# Designing an antibody Fv against GFA

The target is glutathione-dependent formaldehyde-activating GFA from Burkholderiaceae.

Target sequence: MEVCDGCSDIDRLPVDVQRQENLTLIGVAECNGTLVLEHYRCDKCRAVLARQFTGDAGERIWSVIETAH

Starting heavy (HC) and light (LC) chains, each numbered sequentially: VH: QVQLVESGGGVVRPGRSLRLSCAASGFTSPFYIDNWVRQAPGKGLEWVAYITFPYPSAYYRDSVKGRFTISRDDSKNTLYLQMNSLRTEDTAVYYCARNDFPKTGSYYRVTGMAVWGLGTTVTVSS VL: DIVMTQSPLSLSVTPGEPASISCRSSQSLSDVYGQSFLDWYLQKPGHSPQLLIYLASNRASGVPDRFSGSGSGTEYTLKISRVEAEDVGVYYCMQHFQLPFTFGQGTKLEIK

Here is the predicted structure of the unmutated complex.
């Protein structure tokens, strides 16, 4: 299953990029009171994206982690 | 004892601007979602916008996109709603509300708006 | 937009008797893991809304256990096992499955 252009465009970009308007926040992960990541569902293609805030610069990115079935 | 307090409501003519404020106190969670929800006189509830923290992302209902801006000033622990180009259909009581995330594990689904302010009234009339 | 339809729109209940309010969505609010993104709120007369139930079936902190929520997919129910005078007000369901978030039109509960 392919993702929409909005999800494809933000995939692997730095977490401070906010380019897609149709993302619904659905979950949050934390460790010891520190925000680790956010999960969003795309309202158009139903993909799930992670916005990871921890790790090296190459890890602090948006990622498509699930696609619609 | 968590608290949200709105201010900045008033009576204005169409096309003018207002800025609403929502002061937060007593919260200890390092992450949250803040919302604006409005209620026209004698009507039901309507979600307007939210913003996430500590890494801000803002989202709006279509009827206010481009006219309203949700923002936060961390130094004042205050949420704002800048309302430009006001219309008569924007007349409502405006509530701020927070989805708080009590620490109960390592992953949480987004929950409901657990804390609400008392509301501030905006009247747009000619 | 997801349309949320509540029934009944008003309800008169004798104190101590049960009440049931339904909420129907124009599309499923449930994800593939069975989580339903549906909350219930009560707005008492002259007050701001308060959260009762989140994610279909979880009581918010401080909410009495006479309130319960159930449902999945497109059909959800709020039940009050024994209505008390303090339960009067307008009940709203709200979906946060996708933007824009939308409320039902409200159900007014009164004491007979």
């Amino acid at each position: 299953m392919e993702v929409c252009d909005g999800c494809s465009d933000i995939d692997r970009l730095p977490v401070d990029v906010q380019r897609q308007e149709n993302l619904t926040l659905i979950g949050v992960a934390e460790c010891n009171g520190t925000l680790v990541l956010e999960h969003y569902r795309c309202d158009k293609c139903r993909a799930v994206l992670a916005r990871q805030f921890t790790g090296d610069a190459g890890e602090r990115i948006w990622s498509v982690i699930e696609t619609a079935h | 004892q968590v608290q949200l307090v709105e201010s900045g409501g008033g009576v204005v003519r169409p096309g003018r601007s207002l800025r609403l404020s929502c002061a937060a106190s007593g919260f200890t969670s390092p992450f949250y979602i803040d919302n604006w929800v409005r209620q026209a006189p004698g009507k039901g509830l309507e979600w307007v916008a939210y913003i996430t923290f500590p890494y801000p992302s803002a989202y709006y209902r279509d009827s206010v996109k481009g006219r309203f801006t949700i923002s936060r000033d961390d130094s004042k622990n205050t949420l704002y709603l800048q309302m430009n180009s006001l219309r008569t259909e924007d007349t409502a009581v405006y509530y701020c509300a927070r989805n708080d995330f009590p620490k109960t594990g390592s992953y949480y689904r987004v929950t409901g708006m657990a804390v609400w302010g008392l509301g501030t009234t905006v009247t747009v009339s000619s | 937009d997801i349309v949320m339809t509540q029934s009944p729109l008003s309800l008169s209940v004798t104190p101590g008797e049960p009440a049931s309010i339904s909420c129907r969505s124009s599309q499923s609010l449930s994800d593939v893991y069975g989580q339903s993104f549906l909350d219930w709120y009560l707005q008492k007369p002259g007050h701001s809304p308060q959260l009762l139930i989140y994610l279909a079936s979880n009581r918010a902190s401080g909410v009495p256990d006479r309130f319960s929520g159930s449902g999945s997919g497109t059909e959800y129910t709020l039940k009050i096992s024994r209505v008390e005078a303090e339960d009067v007000g307008v009940y709203y369901c709200m979906q946060h499955f996708q933007l824009p978030f939308t409320f039902g039109q409200g159900t007014k509960l009164e004491i007979k």

All structures and effects on binding described here are computed, and none has been tested by experiment.

1. What do LC p.Gln27Gly and p.Phe37Arg, both in CDR-L1, do to the starting design? Result: predicted affinity falls, so the start remains the parent, the design on which the next mutant is built. LC Gln27 only grazes target Arg46, while LC Phe37 rests against target Ile26. The mutant cannot be placed reliably on the target, so its contacts offer no explanation.

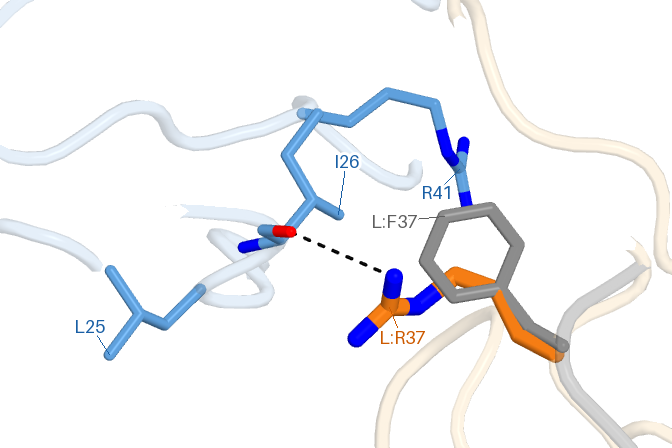
LC p.Phe37Arg, old side chain in gray and new in orange, with target Leu25, Ile26 and Arg41 in blue. Throughout, dashed lines are the polar contacts of just the one model drawn; a bond that most other predictions lack is treated as absent in the text.

2. How does HC p.Pro30Arg in CDR-H1 fare? Result: it underperforms in silico and is dropped. The proline lies against target Gly33, whereas the arginine mutant has no dependable pose. A compact, rigid residue may suit this spot better than a long, charged one.

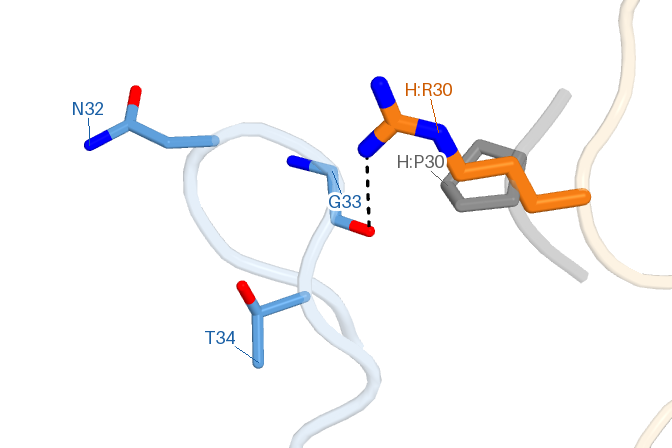
HC p.Pro30Arg beside target Asn32, Gly33 and Thr34.

3. What follows from HC p.Ser106Gly in CDR-H3? Result: predicted affinity rises, and this mutant becomes the parent. Both residues form a backbone-to-backbone hydrogen bond with target Glu30, but glycine may allow it with less strain. Elsewhere, LC Tyr33 gains packing against target Glu66, while HC Tyr108 loses its hydrogen bond to target Glu30.

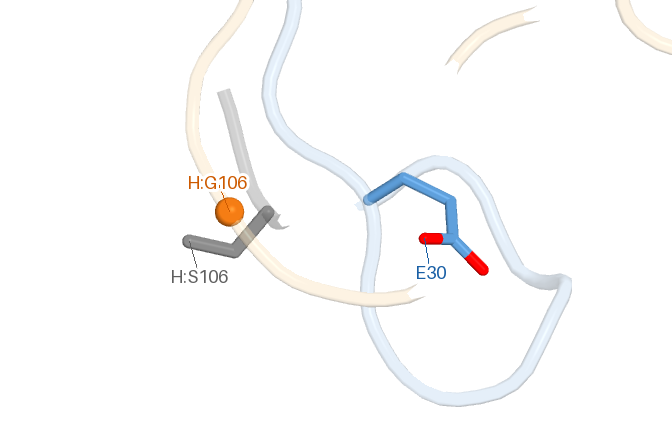
HC p.Ser106Gly with target Glu30.

4. What if HC p.Thr52Ser and p.Tyr59Pro in CDR-H2 accompany LC p.His96Arg in CDR-L3? Result: the mutant is far less likely to bind, by the model, and is discarded. The three original residues only brush the target in the parent, and no reliable complex emerges for the mutant. Proline might distort the binder's backbone, but its effect is not isolated.

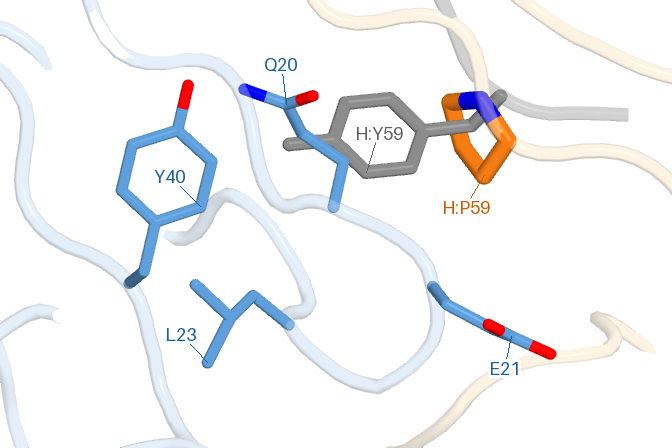
HC p.Tyr59Pro near target Gln20, Glu21, Leu23 and Tyr40.

5. What comes of pairing HC p.Phe53Ile in CDR-H2 with LC p.Leu99Phe in CDR-L3? Result: the pair is predicted to impair binding, so the parent stands. HC residue 53 loses its faint contact with target Leu35 and Glu38. LC residue 99 keeps its backbone hydrogen bond to target Asp43 but trades the one to Thr24 for packing. HC Tyr50 also loses its bond to the target Leu25 backbone, and the new packing may not repay these losses.

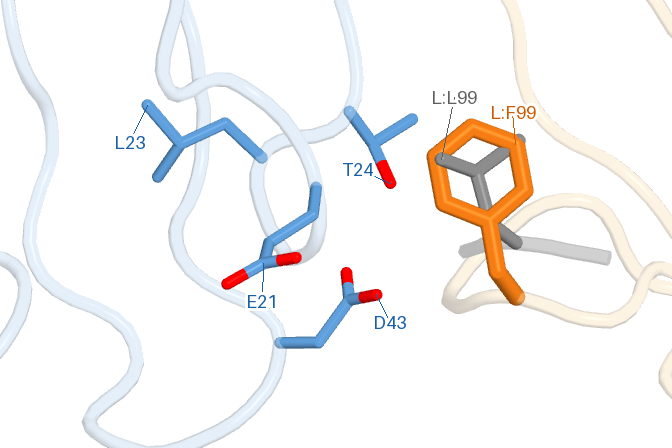
LC p.Leu99Phe with target Glu21, Leu23, Thr24 and Asp43.

6. How does the model respond to LC p.Phe37Asp? Result: predicted affinity falls, and phenylalanine stays. Aspartate forms a salt bridge with target Arg41 but gives up the packing against Ile26. Covering that hydrophobic side chain seems worth more than a charge pair, which must shed water to form.

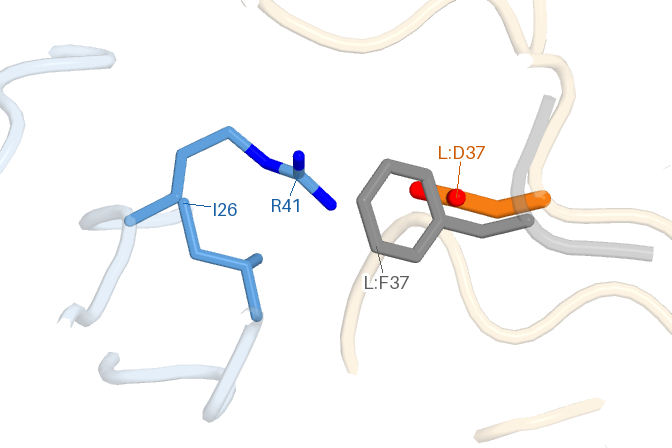
LC p.Phe37Asp with target Ile26 and Arg41.

7. What happens with HC p.Ser29Glu and p.Phe31Tyr in CDR-H1, plus HC p.Ser57Ile in CDR-H2? Result: the set is expected to reduce affinity and is not kept. HC residue 29 has no stable target contact either way, while HC Tyr31 gains packing against target Val28 and Leu35. HC residue 57 exchanges a hydrogen bond to target Arg51 for packing against Gln18, Arg51 and Trp62. Light-chain contacts with target Ile26, Arg41 and Glu66 are lost, which may outweigh the gains.

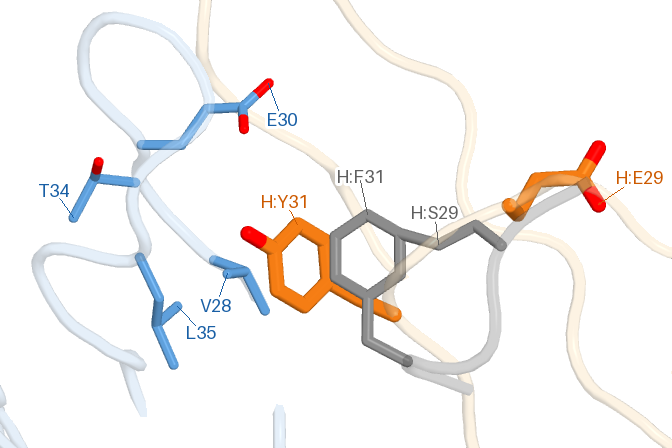
HC p.Phe31Tyr and p.Ser29Glu, with the old binder overlaid on the new pose, near target Val28, Glu30, Thr34 and Leu35.

8. Where do HC p.Ser57Thr and p.Ala58Lys in CDR-H2, with HC p.Tyr108His in CDR-H3, lead? Result: the mutant outperforms the parent by a wide margin in silico and takes its place. HC residue 57 loses its hydrogen bond to target Arg51, and HC residue 58 its slight touch on Gln18. HC His108 retains the backbone pairing with target Val28. Meanwhile, HC Phe31 settles against target Leu25 and Val28, and HC Pro30 against Glu30. Better seating of CDR-H1 may contribute, but the replaced residues' own contacts do not explain the gain.

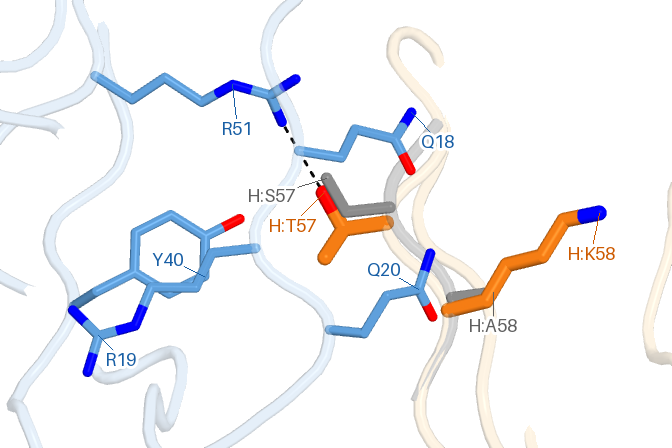
HC p.Ser57Thr and p.Ala58Lys with target Gln18, Arg19, Gln20, Tyr40 and Arg51.

9. What is the effect of HC p.Pro30Lys with HC p.Gly106Asn? Result: binding becomes less likely, by the model, and neither is retained. Lysine keeps proline's contact with target Gly33 but not with Glu30, while asparagine preserves the backbone bond to Glu30. HC Gly105 loses its own bond to that glutamate, and HC Phe31 leaves target Leu25. Either replacement could alter loop shape.

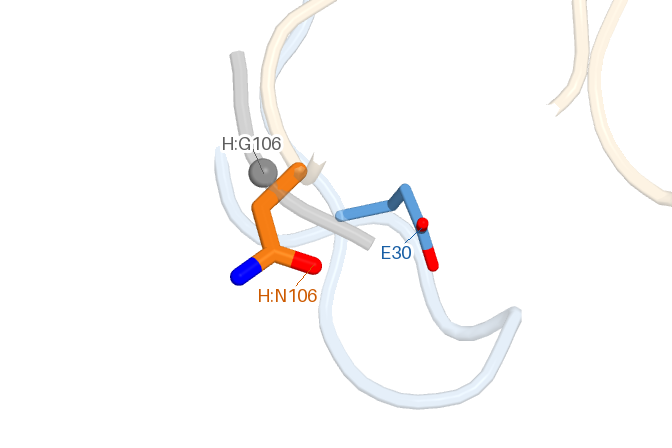
HC p.Gly106Asn with target Glu30.

10. What does HC p.Val110Ser do in CDR-H3? Result: predicted affinity falls sharply, and valine stays. Valine packs against target Leu25 and Ile26 while pairing with the Ile26 backbone. Serine keeps both Ile26 contacts but swaps the Leu25 packing for a hydrogen bond to its backbone. A small polar group is apparently a poor substitute on this hydrophobic stretch of strand.

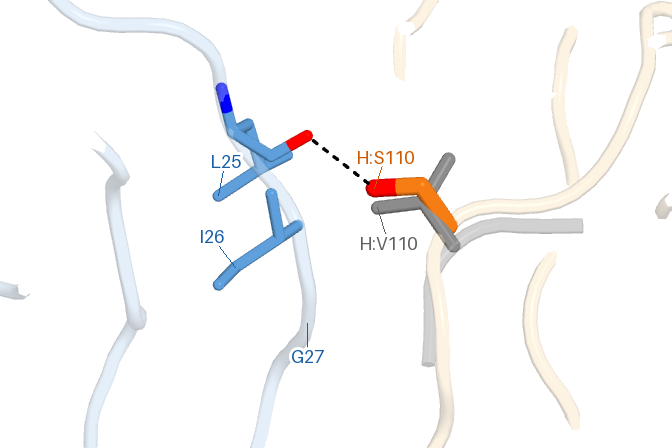
HC p.Val110Ser with target Leu25, Ile26 and Gly27.

11. How do HC p.Tyr55Leu in CDR-H2 and LC p.Gln98His in CDR-L3 perform together? Result: they underperform in silico, leaving the parent unchanged. LC residue 98 hydrogen-bonds to target Arg46 either way. HC residue 55 moves from hydrophobic target Leu35 and Phe53 to charged Asp16 and Arg51, plausibly poorer partners for leucine. CDR-H1 contacts also shift, with HC Tyr32 engaging as HC Phe31 leaves target Leu25 and Val28.

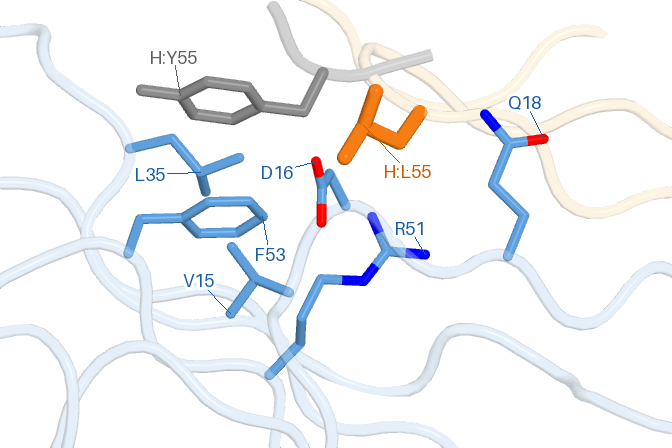
HC p.Tyr55Leu with target Val15, Asp16, Gln18, Leu35, Arg51 and Phe53.

12. What about HC p.Val110Tyr? Result: it is predicted to impair binding severely and is set aside. Valine fits against target Leu25 and Ile26, but tyrosine yields no trustworthy pose. The ring is probably too bulky, which together with the serine result suggests a need for a compact, nonpolar side chain.

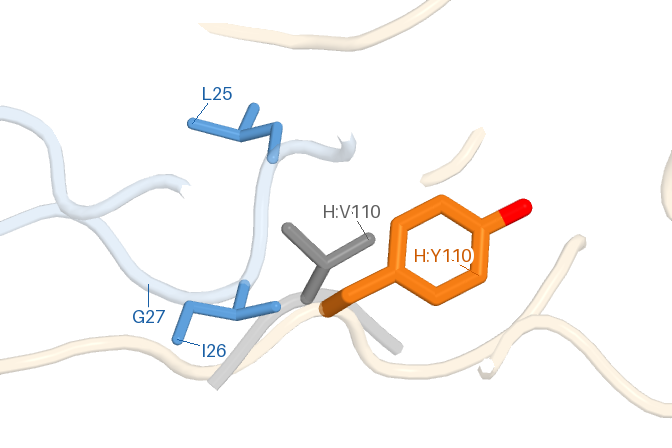
HC p.Val110Tyr with target Leu25, Ile26 and Gly27.

13. How does HC p.Gly106Ile compare with the parent? Result: it is expected to reduce affinity greatly, so glycine remains. The backbone bond to target Glu30 survives, but HC Pro30 loses its packing against that residue, and HC Phe31 against target Leu25 and Glu38. Designs with serine, asparagine or isoleucine here all trail their glycine counterparts, suggesting that the loop needs glycine's flexibility or small size.

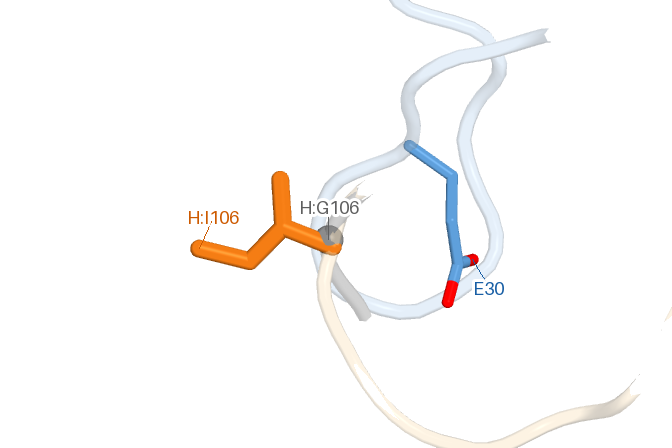
HC p.Gly106Ile with target Glu30.

14. What do HC p.Arg109Asn in CDR-H3 and LC p.Leu99Val bring? Result: predicted affinity is essentially unchanged, and the parent is kept. The arginine only skims target Ile26 and Gly27, whereas asparagine hydrogen-bonds to the Ile26 backbone. LC Val99 preserves the backbone bond to target Thr24. HC Pro30 loses contact with target Glu30, perhaps offsetting the new bond.

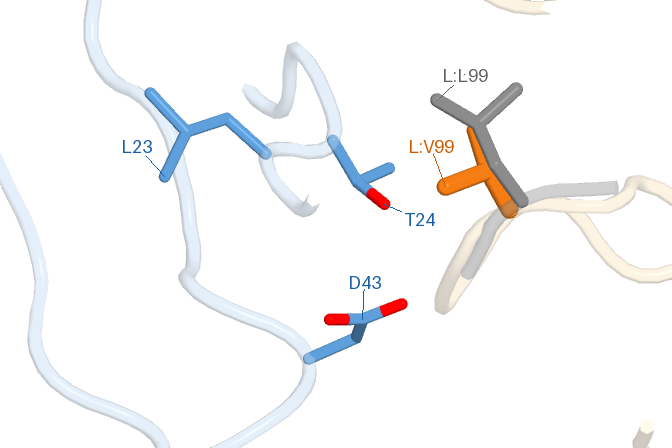
LC p.Leu99Val with target Leu23, Thr24 and Asp43.

15. What happens when HC p.Tyr55Phe joins LC p.Phe97Ile in CDR-L3? Result: the pair is expected to enhance affinity and gives the new parent. HC Phe55 holds target Leu35 and Phe53 without tyrosine's hydroxyl. LC Ile97 still lies against target Arg41 but loses the backbone hydrogen bond to it. LC Val32 now packs against target Glu66, LC Tyr33 against Val48, and HC Thr57 against Gln20, although hydrogen bonds to target Glu66 and Arg46 disappear. The broader packing may explain the gain, which cannot be assigned to either replacement alone.

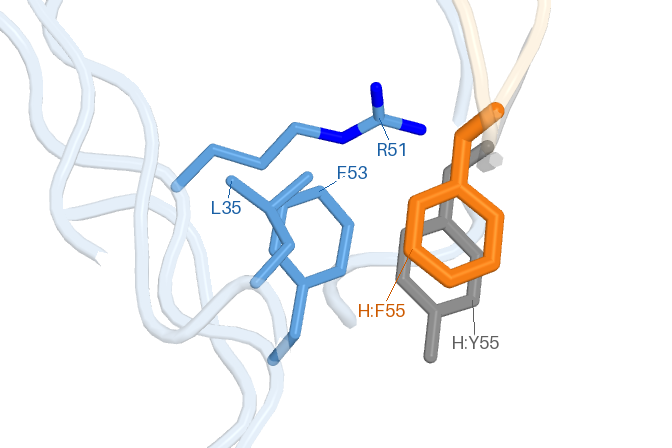
HC p.Tyr55Phe with target Leu35, Arg51 and Phe53.

16. How does HC p.Phe31Arg fare alongside LC p.Leu99Val? Result: predicted affinity falls, and both are dropped. HC Phe31 covers target Leu25, Val28 and Leu35, whereas arginine scarcely reaches the last two. LC Val99 keeps the backbone bond to target Thr24 but loses leucine's packing there. Since that valine was tolerated in mutant 14, a charge at the hydrophobic patch is the likelier cause, though unproven.

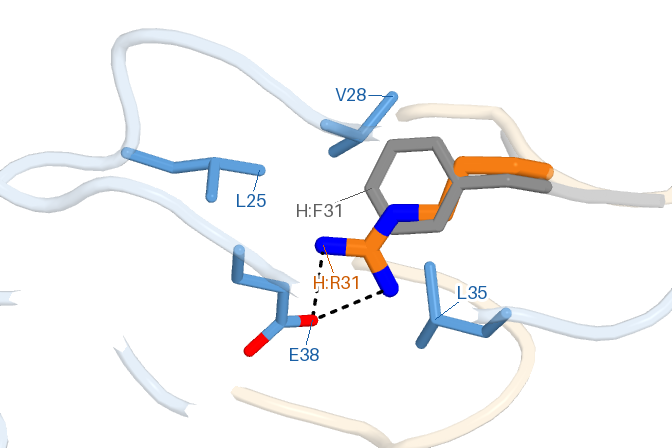
HC p.Phe31Arg with target Leu25, Val28, Leu35 and Glu38.

17. What follows from LC p.Ile97Trp? Result: the mutant underperforms in silico, and isoleucine stays. Tryptophan packs against target Arg41 and restores the backbone bond seen with phenylalanine. However, the packing against target Gln20, Val48 and Glu66 gained in mutant 15 is lost. A smaller aliphatic residue here may let the other loops sit closer.

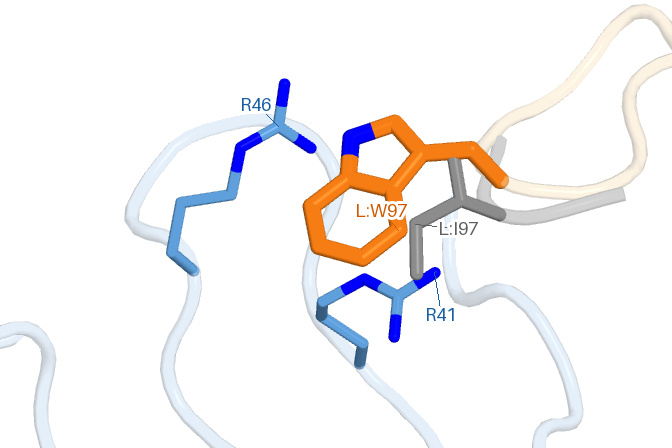
LC p.Ile97Trp with target Arg41 and Arg46.

The best design overall is mutant 15, with predicted affinity far above the start and a confidently modelled interface. It carries HC p.Tyr55Phe, p.Ser57Thr, p.Ala58Lys, p.Ser106Gly and p.Tyr108His, plus LC p.Phe97Ile.

Final sequence: VH: QVQLVESGGGVVRPGRSLRLSCAASGFTSPFYIDNWVRQAPGKGLEWVAYITFPFPTKYYRDSVKGRFTISRDDSKNTLYLQMNSLRTEDTAVYYCARNDFPKTGGYHRVTGMAVWGLGTTVTVSS VL: DIVMTQSPLSLSVTPGEPASISCRSSQSLSDVYGQSFLDWYLQKPGHSPQLLIYLASNRASGVPDRFSGSGSGTEYTLKISRVEAEDVGVYYCMQHIQLPFTFGQGTKLEIK

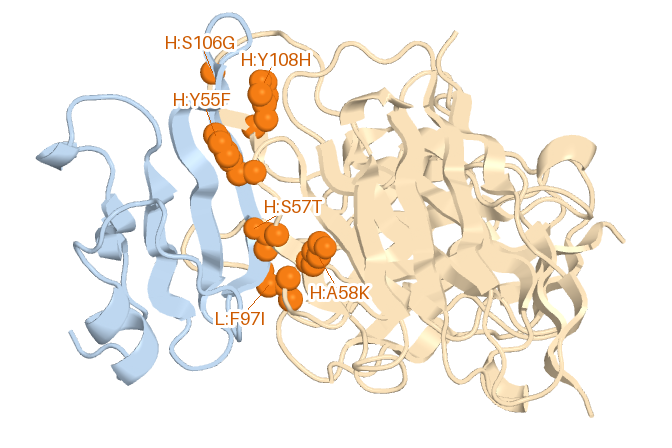
The final complex, with the target in pale blue, the binder in pale orange and side chains that differ from the start as orange spheres.

The predictions favor a binder whose CDR-H3 pairs backbone to backbone with a target strand, through HC Gly106, His108 and Val110 against target Glu30, Val28 and Ile26. HC Tyr107 lies along that strand and hydrogen-bonds to target His39. The clearest preferences are glycine at HC 106 and a compact hydrophobic residue at HC 110.

Around this core, the model favors nonpolar cover: HC Pro30 on target Gly33, HC Phe31 on Leu25, Val28 and Leu35, HC Phe55 on Leu35 and Phe53, LC Phe37 on Ile26, and LC Ile97 on Arg41. The evidence at HC 31 and 55 comes only from combined replacements. The predictions argue against charges at HC 30, HC 31 and LC 37, bulk at HC 106, HC 110 and LC 97, and giving up hydrophobic packing for an extra hydrogen bond or salt bridge.